Mutating a nanobody against a RelE/ParE family toxin

Our target is a type II toxin-antitoxin system RelE/ParE family toxin from Sphingomonadales.

Target sequence: MTKFRLTPEVDSDLEDIADYIIRDNPERALSFVDEVVAKFRVIGERPESFPLVEGLPWPLRSALHGNYRILFEIIDDLPHILRVIHGARDIDSLF

Starting nanobody, numbered sequentially along the chain: QVQLQESGGGLVQAGGSLRLSCAASGRTFGVVAYGWFRQAPGTEREFVAAIFKLGGSTYYADSVKGRFTISIDKAKNTVYLQMNSLKPEDTAVYYCAAYSVDPDLPESRYWGQGTQVTVSS

Co-folded model of the target and the binder:
């Protein structure tokens, strides 16, 4: 059962993060993908359990995974995963 | 489902070369990365190499850097591992893995059945 949608930017975000992680642990790049997809499924099951991002005029939500944030919005009761970014990154620069 | 079929294994002399292939089929559109792993008798499965499909970034275990090259033919959905300068220590069953973000799949990671590589001294 499909519980979420992805934007095309997620694929490039995952590769960019893998490039950042890989320094001393190349296998971690692949295990990171597993972990993030598991988190996508949690978002799909309980999307409204994740907080709204403060200070935005529209309802963007954020789920934490380690030092990374998964940004999504709920459209017609279906979460759409928009980006996966490092937690220090300025959200305004993405939109 | 993502199905993976490895081929190209066999017996080779030390210093020789082999090229492994992994044909992917089924719901492959959502696959973001492929990997090669290996397992020798009495050991845990270990990472060998990875490739990301979109940008083509590649990663290697230290033990194979400079000797092995991972590549992908996107048109054929086939991943390759070119193994040069083979050593007896490279003897193992080699497994292909696919990593998918497809929301319609029950799993994110899929494995092939493996192909045996034996390097004689």
């Amino acid at each position: 059962m499909t519980k979420f949608r992805l934007t095309p930017e997620v694929d490039s975000d995952l590769e960019d993060i893998a490039d950042y992680i890989i320094r001393d642990n190349p296998e971690r790049a692949l295990s990171f993908v597993d972990e993030v997809v598991a988190k996508f499924r949690v978002i799909g099951e309980r999307p409204e359990s994740f907080p709204l991002v403060e200070g935005l005029p529209w309802p963007l939500r954020s789920a934490l995974h380690g030092n990374y944030r998964i940004l999504f919005e709920i459209i017609d009761d279906l979460p759409h995963i928009l980006r996966v970014i490092h937690g220090a990154r300025d959200i305004d620069s993405l939109f | 489902q993502v199905q993976l079929q490895e081929s190209g294994g066999g017996l080779v002399q030390a210093g020789g070369s082999l090229r492994l292939s992994c044909a992917a089929s089924g719901r492959t559109f959502g696959v973001v990365a492929y990997g090669w792993f290996r397992q020798a008798p009495g050991t845990e499965r270990e990472f060998v190499a990875a490739i990301f499909k979109l940008g083509g970034s590649t990663y290697y275990a230290d033990s194979v850097k400079g000797r092995f090259t991972i590549s992908i033919d996107k048109a054929k959905n086939t991943v390759y591992l070119q193994m040069n300068s083979l050593k007896p220590e490279d003897t193992a069953v080699y497994y292909c893995a696919a990593y998918s973000v497809d929301p319609d799949l029950p799993e994110s990671r899929y494995w092939g059945q493996g192909t045996q590589v034996t390097v004689s001294s």

Nothing here is measured: every structure and every outcome is a computed prediction.

We begin in the binder's CDR3 with Tyr99→His. The tyrosine rests against the target's Leu30 and Asp34. Where this mutation is made, predicted affinity climbs. Histidine stays against Leu30 and hydrogen-bonds to Asp34, probably giving that carboxylate a better polar partner. This mutant becomes the parent sequence, our best so far and the basis for further mutations.

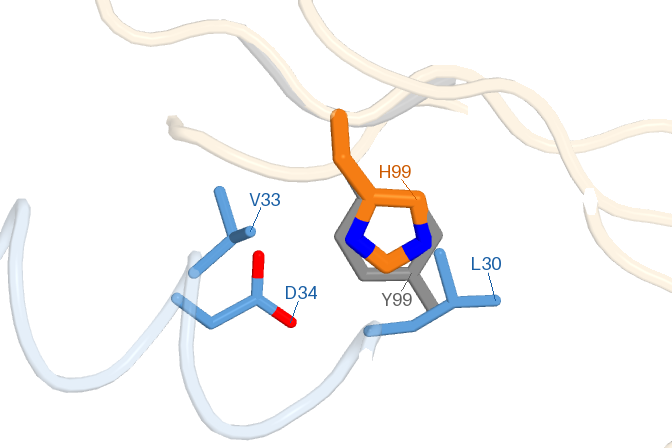
Tyr99→His beside Leu30, Val33 and Asp34, with the old side chain gray, the new one orange and target residues blue. Throughout, dashed lines are the polar contacts of just the one model drawn; some don't hold up in repeat predictions, and the text doesn't count them.

Asp104→Leu, also in CDR3, replaces a residue that hydrogen-bonds to the target's Thr2. Our computational screen predicts essentially unchanged binding. Leucine finds no lasting partner, so that bond to a target loop seems to be worth little. We keep the parent sequence.

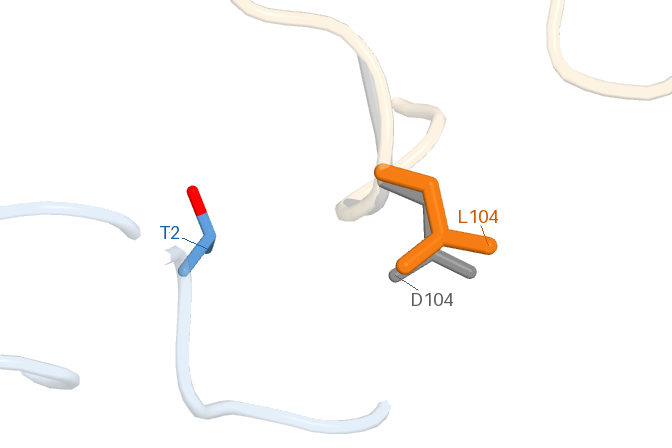
Asp104→Leu with the target's Thr2.

In CDR1, Tyr34→Ile changes a residue that only grazes the target's Leu30. Following this mutation, modelled binding is reduced, and we set it aside. Isoleucine makes no consistent contact with the target. So faint a loss hardly explains the result, though the ring may support neighbouring binder residues.

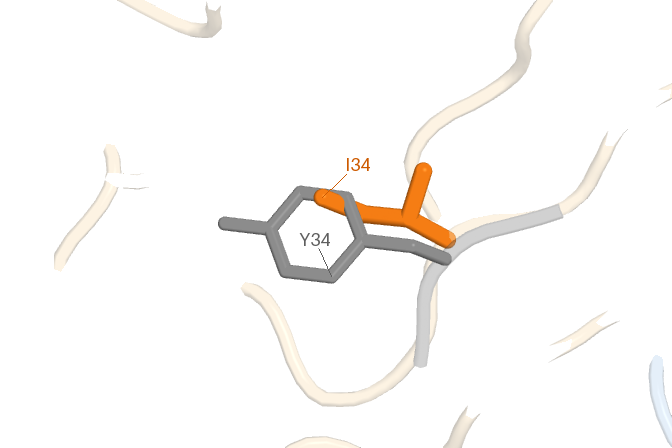
Tyr34→Ile, with no target residue near enough to draw.

Back in CDR3, Pro106 brushes the target's Arg41. Pro106→Val is expected to lower affinity, so the proline stays. Valine brushes Arg41 just as lightly, which leaves us to infer that proline's rigidity helps shape the loop.

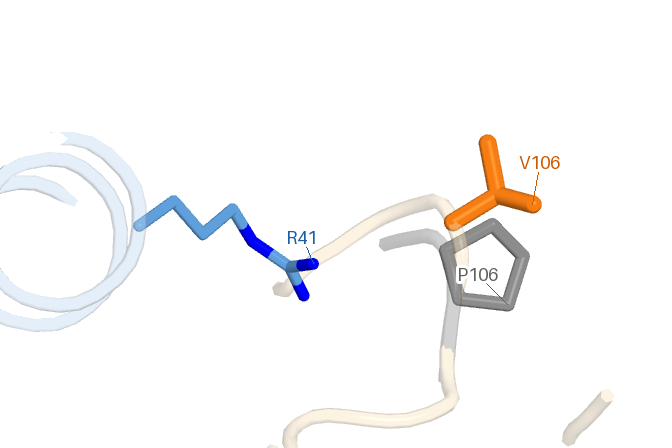
Pro106→Val with the target's Arg41.

Val101→Thr alters a CDR3 residue nestled against the target's Leu6 and Val37. Under this mutation, predicted affinity goes up. Threonine keeps Val37, gives up Leu6 and hydrogen-bonds to Asp11, while the binder's Leu54 loses touch with that aspartate. Threonine is shaped like valine but carries a hydroxyl, which plausibly suits this border between nonpolar and acidic surface. We carry Thr101 forward.

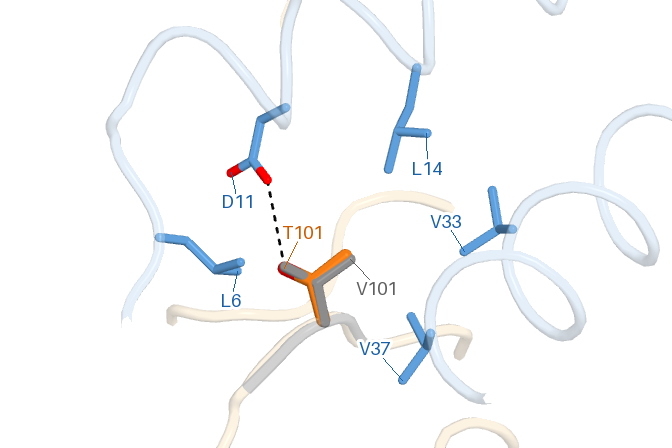
Val101→Thr among the target's Leu6, Asp11, Leu14, Val33 and Val37.

Now to CDR2 and Gly55→Arg. The glycine hydrogen-bonds through its backbone to the target's Glu15. With arginine here, computed affinity rises. The backbone bond survives, and the new side chain lies along Glu15, hydrogen-bonds to Ser12 and forms salt bridges with Asp16 and Asp19. Nearby, the binder's Leu54 regains contact with Asp11 as its Val32 loses it. A long, positive side chain meeting an acidic helix face is the likely explanation. Arg55 joins the parent sequence.

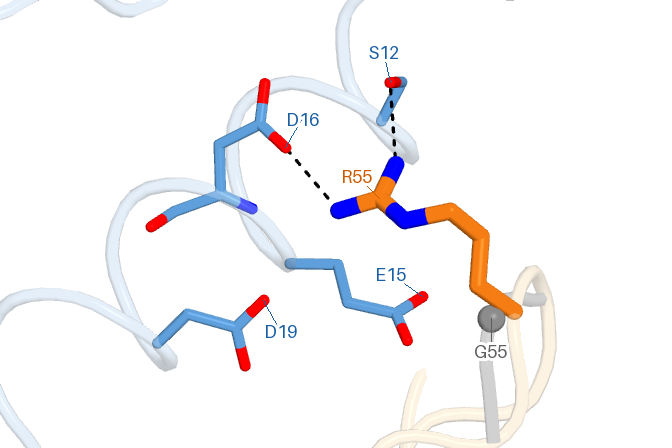
Gly55→Arg with the target's Ser12, Glu15, Asp16 and Asp19.

His99→Met revisits the CDR3 residue that touches the target's Leu30 and hydrogen-bonds to Asp34. In our computational screen, it is predicted to weaken binding. Methionine keeps Leu30, which the binder's Phe52 now also reaches, but no longer engages Asp34. Both tyrosine and histidine contact that aspartate, so abandoning it may be the cost. We retain histidine.

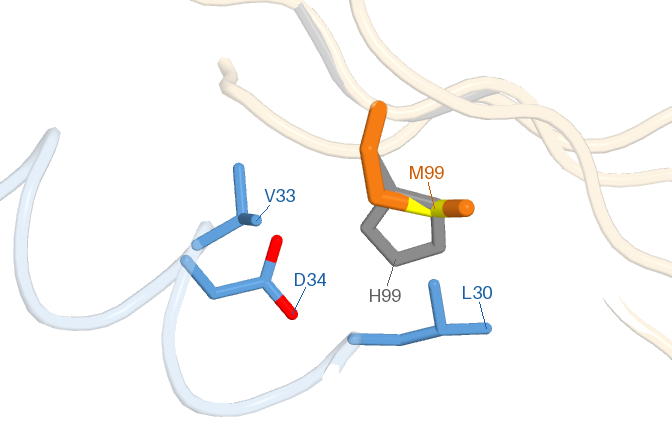
His99→Met beside the target's Leu30, Val33 and Asp34.

Leu105→Arg changes a CDR3 residue whose backbone hydrogen-bonds to the target's Arg41. Following this mutation, predicted binding is sharply reduced. The backbone bond remains, so the contacts don't account for the drop. Placing a positive charge near Arg41 may cause repulsion. The parent sequence stands.

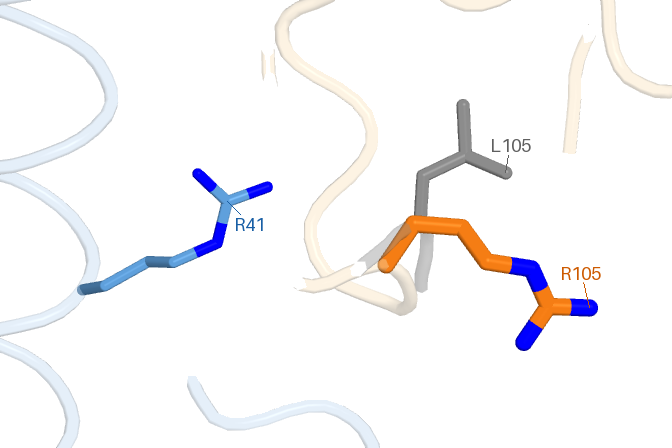
Leu105→Arg with the target's Arg41.

In the same loop, Asp102 has only marginal contact with the target's Arg41. Asp102→Thr is expected to lower affinity greatly, and we discard it. Threonine's contact is equally marginal. Perhaps the aspartate's charge complements Arg41 at a distance, or perhaps it braces CDR3 from within.

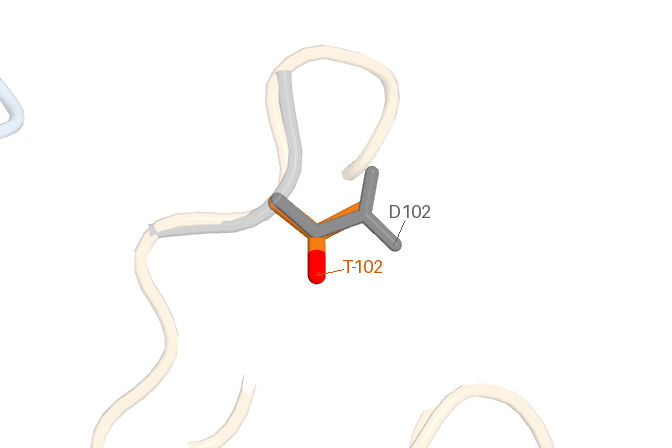
Asp102→Thr, with no target residue close enough to show.

Phe29→Leu alters a CDR1 residue with no persistent target contact. Under this mutation, modelled affinity holds about steady. Leucine also stays clear of the target, and either hydrophobic side chain apparently serves. The parent sequence keeps phenylalanine.

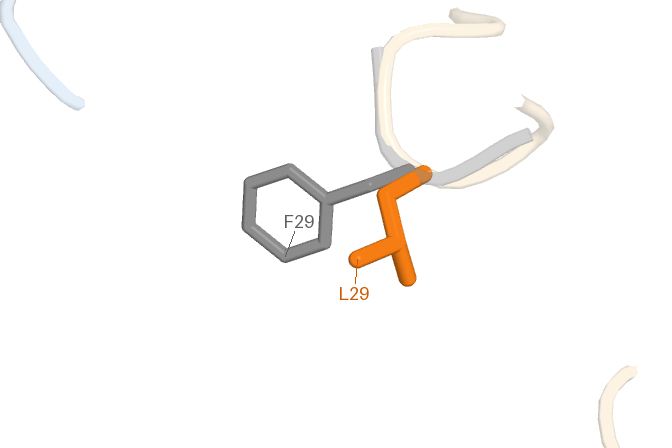
Phe29→Leu, with no target residue in drawing range.

With Leu105→Val we return to the CDR3 residue whose backbone meets the target's Arg41. Where valine is substituted, predicted affinity is roughly preserved. So is the backbone bond. Set beside the arginine mutant, this suggests that a smaller nonpolar side chain is acceptable here while a long positive one is not. With nothing gained, we stay with leucine.

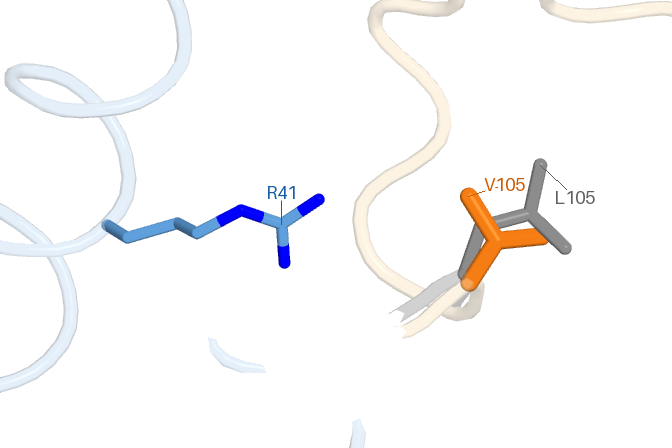
Leu105→Val with the target's Arg41.

Leu54→Ala shortens a CDR2 side chain lying against the target's Asp11 and Ser12. Our screen predicts weaker binding. Alanine merely skims Glu15, and although the binder's Val32 picks up Asp11, its Arg55 loses the hydrogen bond to Ser12. Leucine probably both covers this stretch of helix and helps position its neighbour, and we keep it.

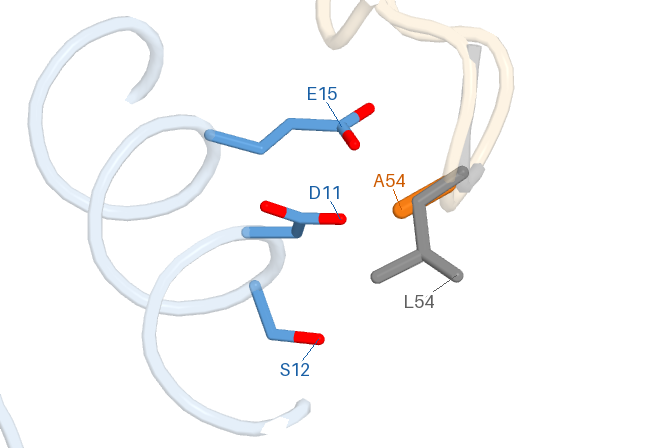
Leu54→Ala near the target's Asp11, Ser12 and Glu15.

The next mutant combines Ser100→Glu and Pro103→Gly in CDR3. The serine scarcely reaches the target's Val37, while the proline sits against Phe4. Following these mutations, computed binding is reduced. Glutamate adds no firm contact, glycine trades Phe4 for a backbone-to-backbone hydrogen bond with the target's Lys3, and the binder's Asp104 settles against Thr2. A looser loop or an ill-placed charge could be responsible, but we cannot separate them. Neither mutation is kept.

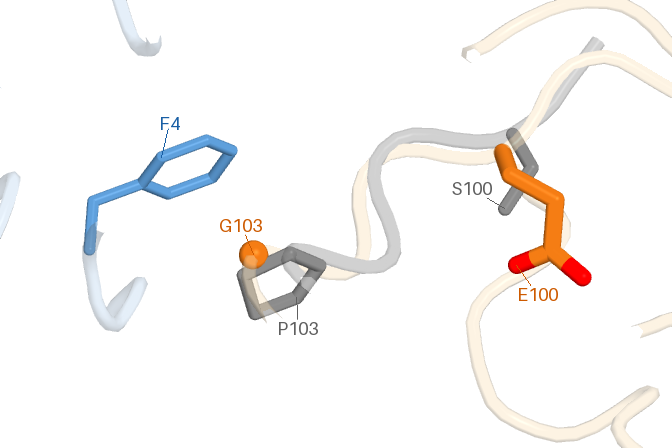
Pro103→Gly and Ser100→Glu, with the target's Phe4.

In CDR2, Gly56 hydrogen-bonds through its backbone to the target's Glu15. Gly56→Glu is expected to leave affinity more or less intact. That bond gives way to a glancing contact, and the contacts don't reveal why this costs so little beside an acidic helix. The parent sequence is unchanged.

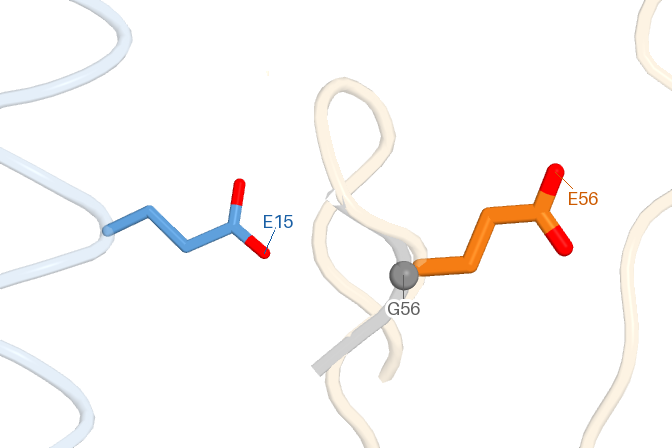
Gly56→Glu with the target's Glu15.

Now we pair Phe52→Leu in CDR2 with Leu105→Ser in CDR3. The phenylalanine lies across the target's Glu15, Ala18, Ala29 and Val33, and Leu105 makes the backbone bond to Arg41. Under these mutations, predicted affinity goes down steeply. Ser105 keeps that bond, but Leu52 touches only Glu15 and Asp19. The binder's Leu54 shifts from Asp11 and Ser12 to Glu15, its Val32 also meets Glu15, and its Ser57 loses a backbone bond there. Lost aromatic packing is a plausible cause, although serine is untested alone and may share the blame. We keep neither.

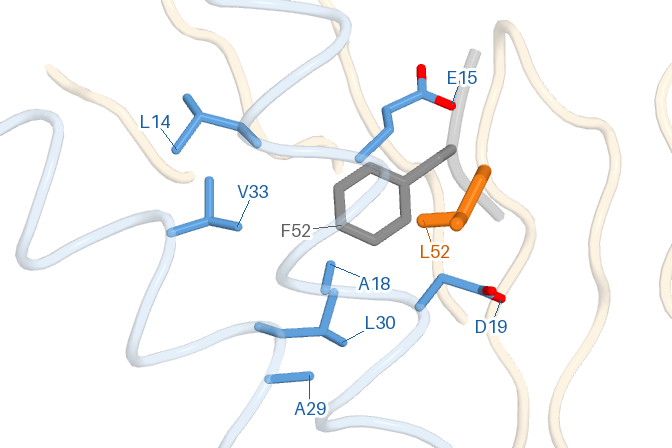
Phe52→Leu amid the target's Glu15, Ala18, Asp19, Ala29 and Val33.

Tyr59→Gly in CDR2 comes together with His99→Tyr, which restores the starting residue in CDR3. Tyr59 leans on the target's Ala18 and Ile22 and hydrogen-bonds to Asp19, including its backbone, while His99 touches Leu30 and bonds to Asp34. Where both mutations are made, predicted affinity climbs. Gly59 only skims Ile22 and Pro26, but the binder's Phe52 now extends to Ile22 and Leu30, and Tyr99 lies against Leu30, Val33 and Asp34. The binder's Leu54 exchanges its Asp11 contact for a backbone bond to Glu15. Removing one ring may let the others settle more snugly. Since histidine did better than tyrosine earlier, the preference at 99 may depend on its surroundings, and we cannot credit either mutation alone. Both are carried forward.

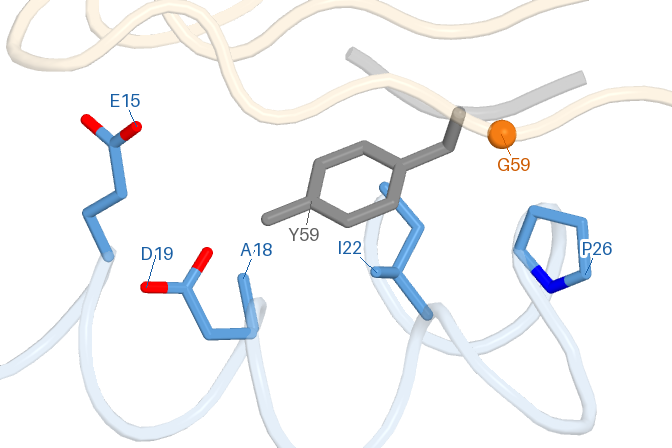
Tyr59→Gly near the target's Glu15, Ala18, Asp19, Ile22 and Pro26.

That mutant is the best overall. It differs from the start by Gly55→Arg, Tyr59→Gly and Val101→Thr, and is predicted to bind far better, with a confidently modelled interface.

Final sequence: QVQLQESGGGLVQAGGSLRLSCAASGRTFGVVAYGWFRQAPGTEREFVAAIFKLRGSTGYADSVKGRFTISIDKAKNTVYLQMNSLKPEDTAVYYCAAYSTDPDLPESRYWGQGTQVTVSS

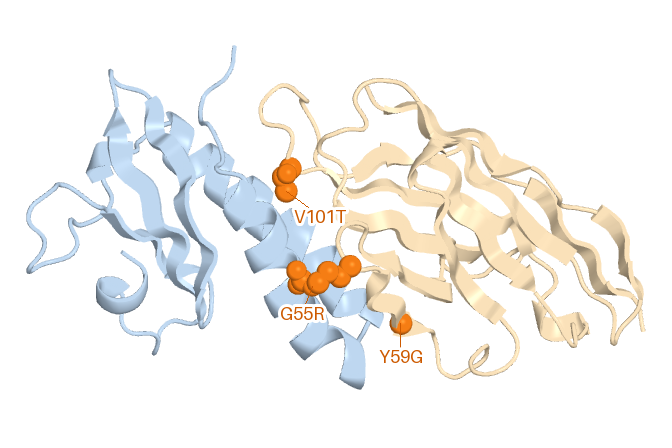
The final complex, with the target pale blue, the binder pale orange and side chains that differ from the start as orange spheres.

So what does this target want? On its acidic helix face, the predictions favor arginine at binder position 55, reaching the target's Asp16 and Asp19, with leucine's bulk at 54 and hydrogen bonds to Glu15 from Ser57 and the CDR2 backbone. Over the target's nonpolar patch around Ala18, Ile22, Leu30 and Val33, the favored design places the aromatic Phe52, while the framework's Phe37, Phe47 and Ala50 also cover Leu30. Binder position 99 seems to need a ring that engages the target's Asp34, which Ser108 and Arg109 also hold: histidine alongside Tyr59, or tyrosine alongside Gly59. Threonine is favored at 101, against the target's Val37, although its bond to Asp11 is absent from the final model.

The predictions also favor keeping the binder's Tyr34, Asp102 and Pro106, despite their faint contacts, and a nonpolar residue at 105. They argue against arginine at 105, methionine at 99, alanine at 54, and the pairs Glu100 with Gly103 and Leu52 with Ser105. Binder positions 29, 56 and 104 each tolerate the one substitution tried.